The target is a DMP19 family protein from Methylomicrobium lacus.

Target sequence: MADLIDTTVDKLIRRGFDPMRSPFAHKVAVMLVTAQGIIDNGGFEYLFGNPFHQETRLEDFIAVYEAVGAAKSAEAFQVALTRWREGLSDFESLDAVLWANSEANYKKLDEYIVNHESEYV

Starting antibody Fv, with heavy (HC) and light (LC) chains each numbered sequentially: VH: QVQLVQSGAEVKKPGASVKVSCKASGYTFTKDRFSWVRQAPGQGLEWMGWIDLGSGVTSYNQKLQGRVTMTTDTSTSTAYMELRSLRSDDTAVYYCARQDVSKFTYLDYWGQGTLVTVSS VL: DIVMTQSPDSLAVSLGERATINCKSSQSLALLLQGRNLLTWYQQKPGQPPKLLIYWGSTRHSGVPDRFSGSGSGTDFTLTISSLQAEDVAVYYCQSLMYTPRTFGQGTKLEIK

All structures and binding outcomes here are computed predictions, untested by experiment.

What happens with HC F104->N + LC L31->A?

Prediction: The mutant is computed to bind far worse than the start. HC F104 in CDR-H3 packs against target N41, G42 and Y46, and LC L31 in CDR-L1 against target T34, G37 and I38. Both swaps remove hydrophobic surface and no reliable pose emerges, but their effects cannot be separated.

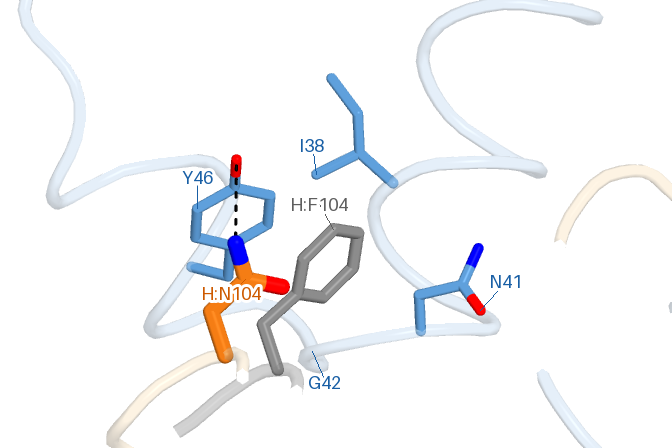
HC F104->N near target N41, G42 and Y46, with the old side chain gray, the new one orange and target residues blue. The close-ups each come from a single predicted structure, whose polar contacts are dashed; a bond that most other predictions lack is treated as absent in the text.

What about LC L31->H alone?

Prediction: This swap is predicted to impair binding severely, and the model cannot place the antibody with confidence. Leucine lies against a target helix at G37, where a rigid, polar ring probably fits poorly.

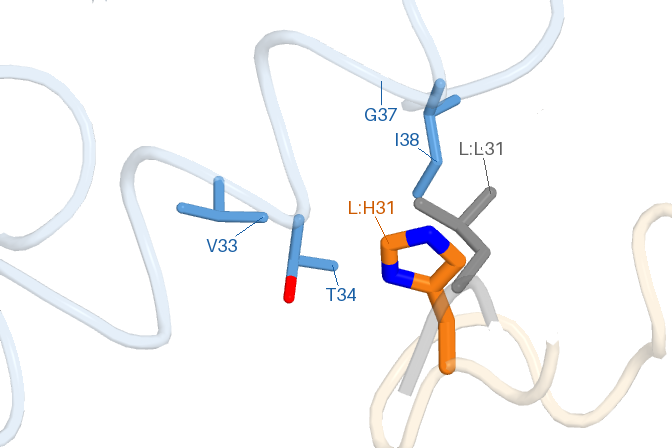
LC L31->H near target T34, G37 and I38.

How does HC F104->V fare?

Prediction: It is computed to be unfavorable. The pose becomes uncertain, perhaps because valine, though hydrophobic, is too short to cover target G42 and Y46.

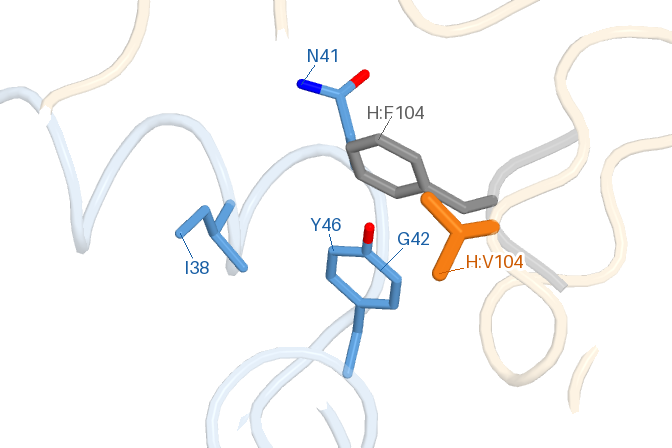
HC F104->V near target N41, G42 and Y46.

And HC F104->M?

Prediction: Binding is predicted to be about unchanged, so the start remains the current lead. Methionine keeps the packing on target N41, G42 and Y46, suggesting that nonpolar reach matters more here than aromaticity.

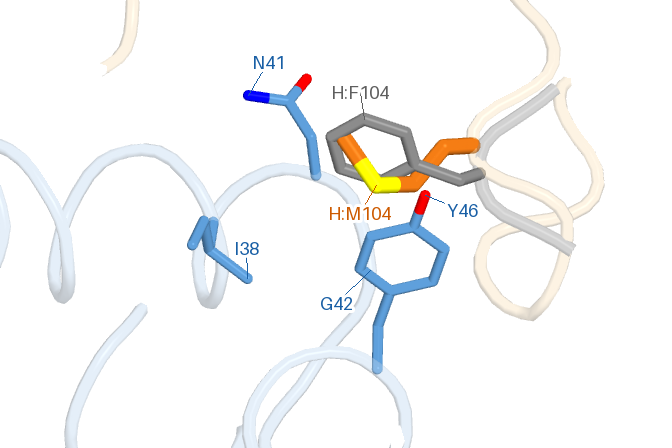
HC F104->M near target N41, G42 and Y46.

What does LC Y99->I do in CDR-L3?

Prediction: The mutant is predicted to bind worse. The original tyrosine rests on target Y106, while isoleucine yields no dependable pose. A broad ring may suit that aromatic partner better than a short, branched chain.

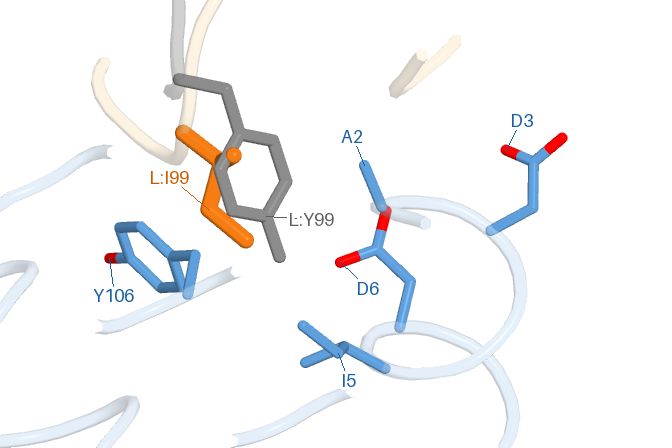
LC Y99->I near target A2 and Y106.

What follows from LC R102->G in the same loop?

Prediction: The swap is computed to be strongly unfavorable, leaving the binding mode unresolved. Arginine only grazes target D40 and N41, so its contacts hardly explain this. Losing a positive charge near target D40, or loosening the loop with glycine, might contribute.

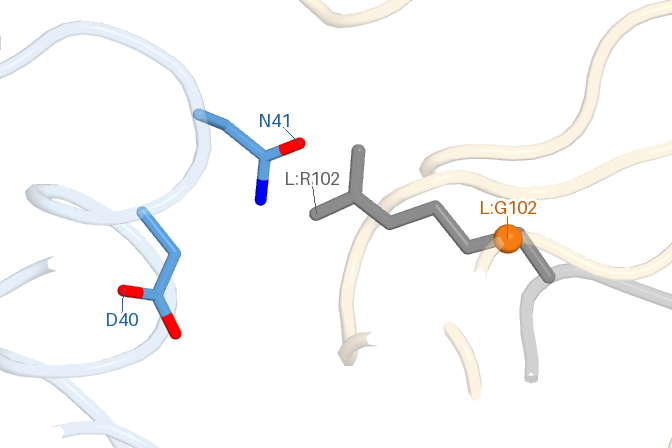
LC R102->G near target D40 and N41.

What about LC L32->F in CDR-L1?

Prediction: It is predicted to improve binding greatly and becomes the current lead. Leucine packs on target V9 and I13, and phenylalanine on target I13 and F17. The larger ring likely fills this hydrophobic patch better and gains an aromatic partner.

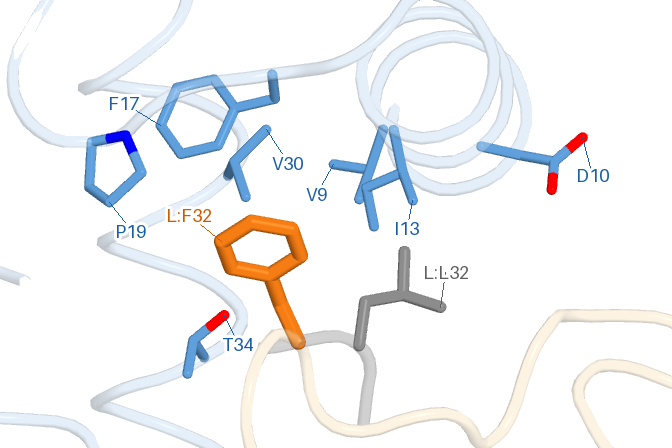
LC L32->F near target V9, I13 and F17.

How does the current lead respond to HC V57->W + LC Q27->Y?

Prediction: The pair is predicted to bind far worse, with no trustworthy pose. HC V57 in CDR-H2 sits against target A96, W99 and A100, and LC Q27 in CDR-L1 against target A2 and D6. Either bulky ring could crowd the helix it faces.

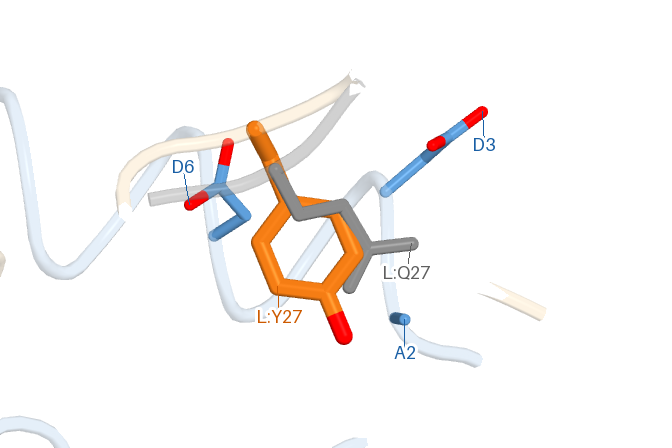
LC Q27->Y, laid onto the earlier design's pose, near target A2, D3 and D6.

What comes of LC F32->H + LC L38->Q?

Prediction: Together they are computed to be unfavorable. Histidine keeps target I13 but loses target F17. Glutamine trades leucine's packing on target G37 and N41 for a hydrogen bond to that asparagine. The new bond apparently does not repay the lost nonpolar contact, though neither swap is isolated.

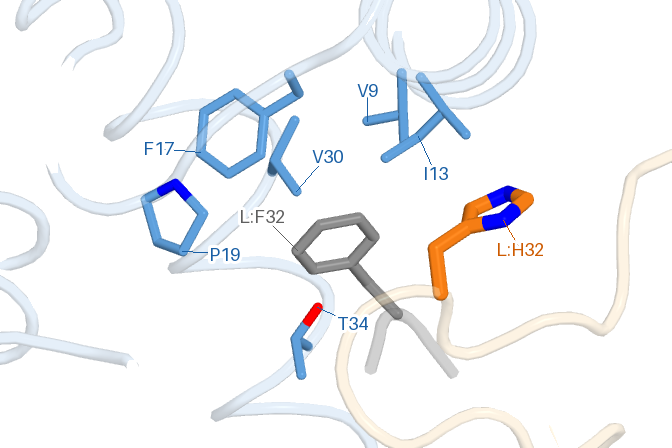
LC F32->H near target I13 and F17.

And HC R33->M + LC Y99->R?

Prediction: These swaps are predicted to impair binding sharply, and the pose is undetermined. HC R33 in CDR-H1 hydrogen-bonds to the target D40 backbone, which methionine's side chain cannot do. At LC 99, a flexible cation replaces the ring resting on target A2 and Y106. Either loss could matter.

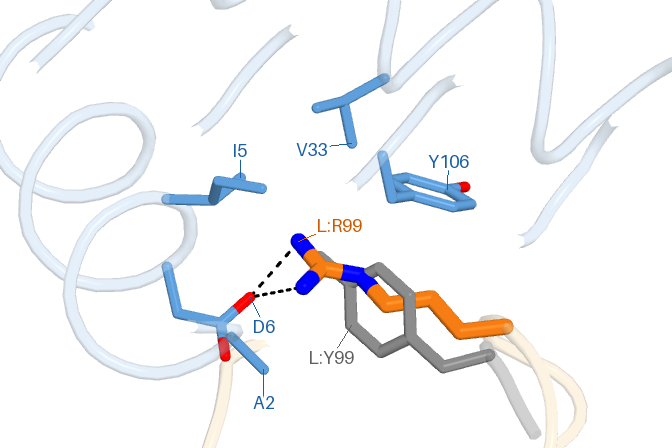
LC Y99->R near target A2 and Y106.

What does HC T105->L do in CDR-H3?

Prediction: The mutant is predicted to bind much worse. Threonine has no persistent target contact. With leucine, the backbone hydrogen-bonds to the target N41 backbone, but LC W56 loses its packing on target Y46. The larger side chain may shift neighboring loops, although the contacts only partly explain so large a drop.

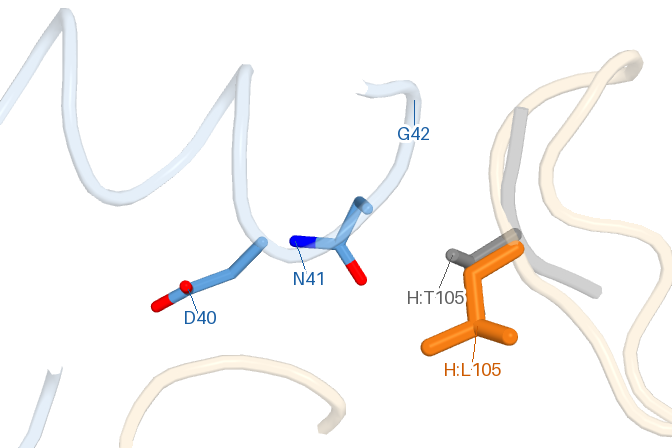
HC T105->L near target D40, N41 and G42.

What happens with LC Q34->I + LC R36->K in CDR-L1?

Prediction: The combination is computed to be favorable, and it joins LC F32 in the current lead. Isoleucine keeps glutamine's packing on target I38 and N50 and adds target F52. Lysine gives up arginine's hydrogen bond to target Y46 and only brushes it. Extra hydrophobic packing plausibly outweighs that loss, but the credit belongs to the pair.

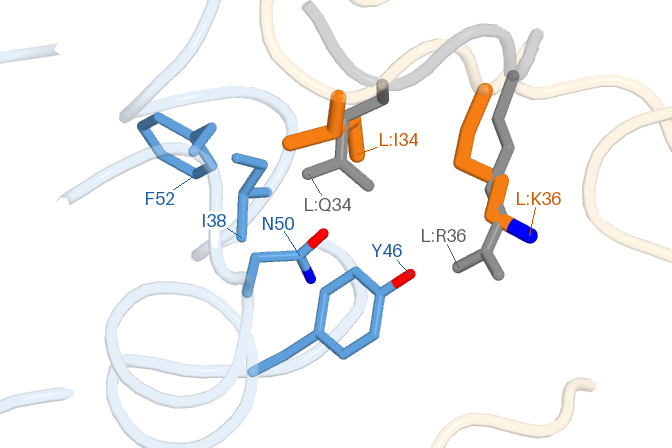
LC Q34->I + LC R36->K near target I38, Y46, N50 and F52.

How does LC F32->M fare?

Prediction: It is predicted to bind worse. Phenylalanine now touches target I13, F17 and V30, while methionine retains only the first, though LC T100 gains contact with target E103. Alongside leucine and histidine, this suggests that the patch favors a large, nonpolar ring.

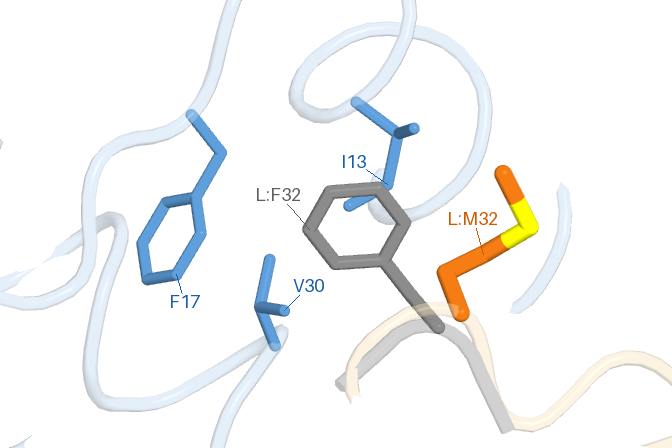
LC F32->M near target I13, F17 and V30.

What about HC R33->L + LC L33->Y?

Prediction: This mutant is computed to be highly unfavorable and has no convincing pose. HC leucine cannot supply arginine's hydrogen bond to the target D40 backbone. In CDR-L1, tyrosine may be too large or polar where LC L33 meets target F52. Their separate contributions are unknown.

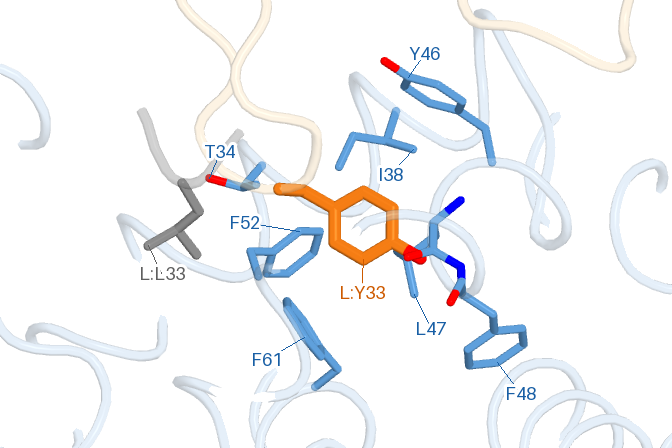
LC L33->Y, laid onto the earlier design's pose, near target T34, I38 and F52.

What follows from LC L97->N + LC T100->R in CDR-L3?

Prediction: The pair is predicted to impair binding. LC 97 keeps its backbone hydrogen bond to target N41. Threonine's faint contact with target E103 disappears, and arginine forms no lasting salt bridge. These small changes leave the decline largely unexplained.

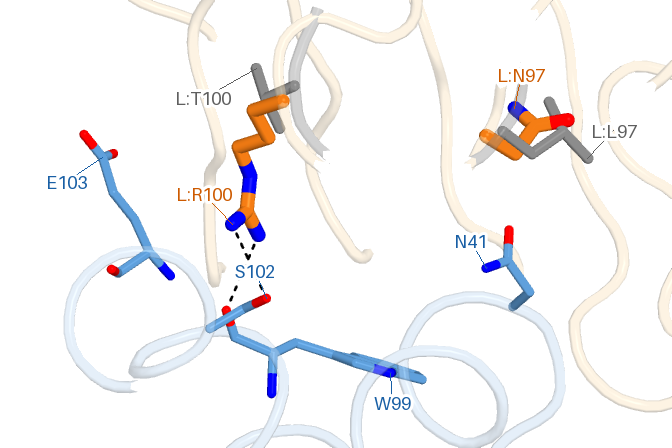
LC L97->N + LC T100->R near target N41 and E103.

And HC S102->T + LC L38->M?

Prediction: The mutant is predicted to bind far worse. In CDR-H3, serine skims target E45, and threonine skims both it and target G42. Methionine loses leucine's packing on target G37 and scarcely reaches target N41. Elsewhere, HC F104 shifts from target E45 toward target I38 and N41, LC I34 loses target N50, and LC T100 gains target E103. The fit seems disturbed, possibly by either swap.

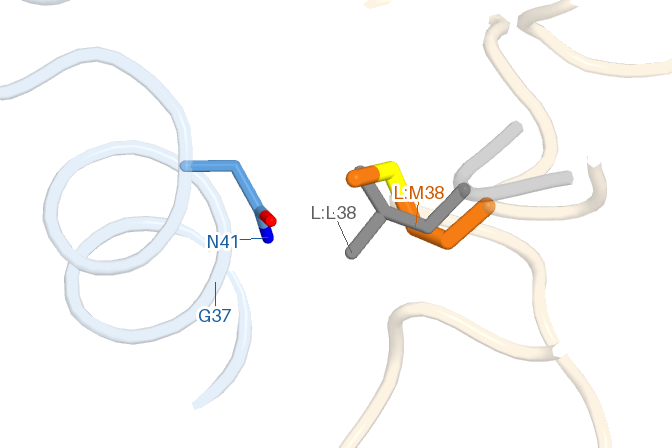
LC L38->M near target G37 and N41.

The best design overall carries LC L32->F + LC Q34->I + LC R36->K. It is predicted to bind far better than the start, with a confidently modelled interface.

Final sequence: VH: QVQLVQSGAEVKKPGASVKVSCKASGYTFTKDRFSWVRQAPGQGLEWMGWIDLGSGVTSYNQKLQGRVTMTTDTSTSTAYMELRSLRSDDTAVYYCARQDVSKFTYLDYWGQGTLVTVSS VL: DIVMTQSPDSLAVSLGERATINCKSSQSLALFLIGKNLLTWYQQKPGQPPKLLIYWGSTRHSGVPDRFSGSGSGTDFTLTISSLQAEDVAVYYCQSLMYTPRTFGQGTKLEIK

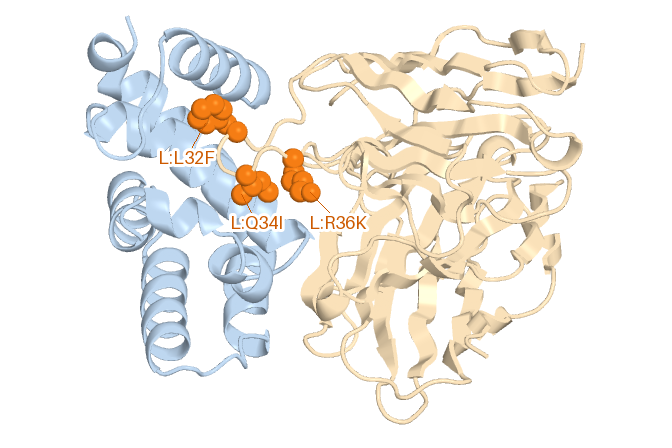
The whole final complex, with the target pale blue, the binder pale orange and side chains that differ from the start as orange spheres.

So what does this target want? The predictions favor a hydrophobic CDR-L1: phenylalanine at LC 32 against target I13, F17 and V30, leucines at LC 31, 33 and 38, and isoleucine at LC 34 near target F52, tested only with lysine at LC 36. They also favor a long nonpolar side chain, phenylalanine or methionine, at HC 104, and tyrosine at LC 99 against target Y106.

In the final model, HC W50, V57 and V101 cover target W99. HC R33 hydrogen-bonds to the target D40 backbone, while HC Q99, LC L97 and LC R102 do so with target N41. Those bonds look worth preserving, although only LC R102 is tested alone.

The predictions argue against shortening HC 104, histidine at LC 31, glycine at LC 102 and leucine at HC 105. Paired swaps also caution, less firmly, against bulky rings at HC 57, LC 27 and LC 33, and against trading nonpolar packing for a single hydrogen bond.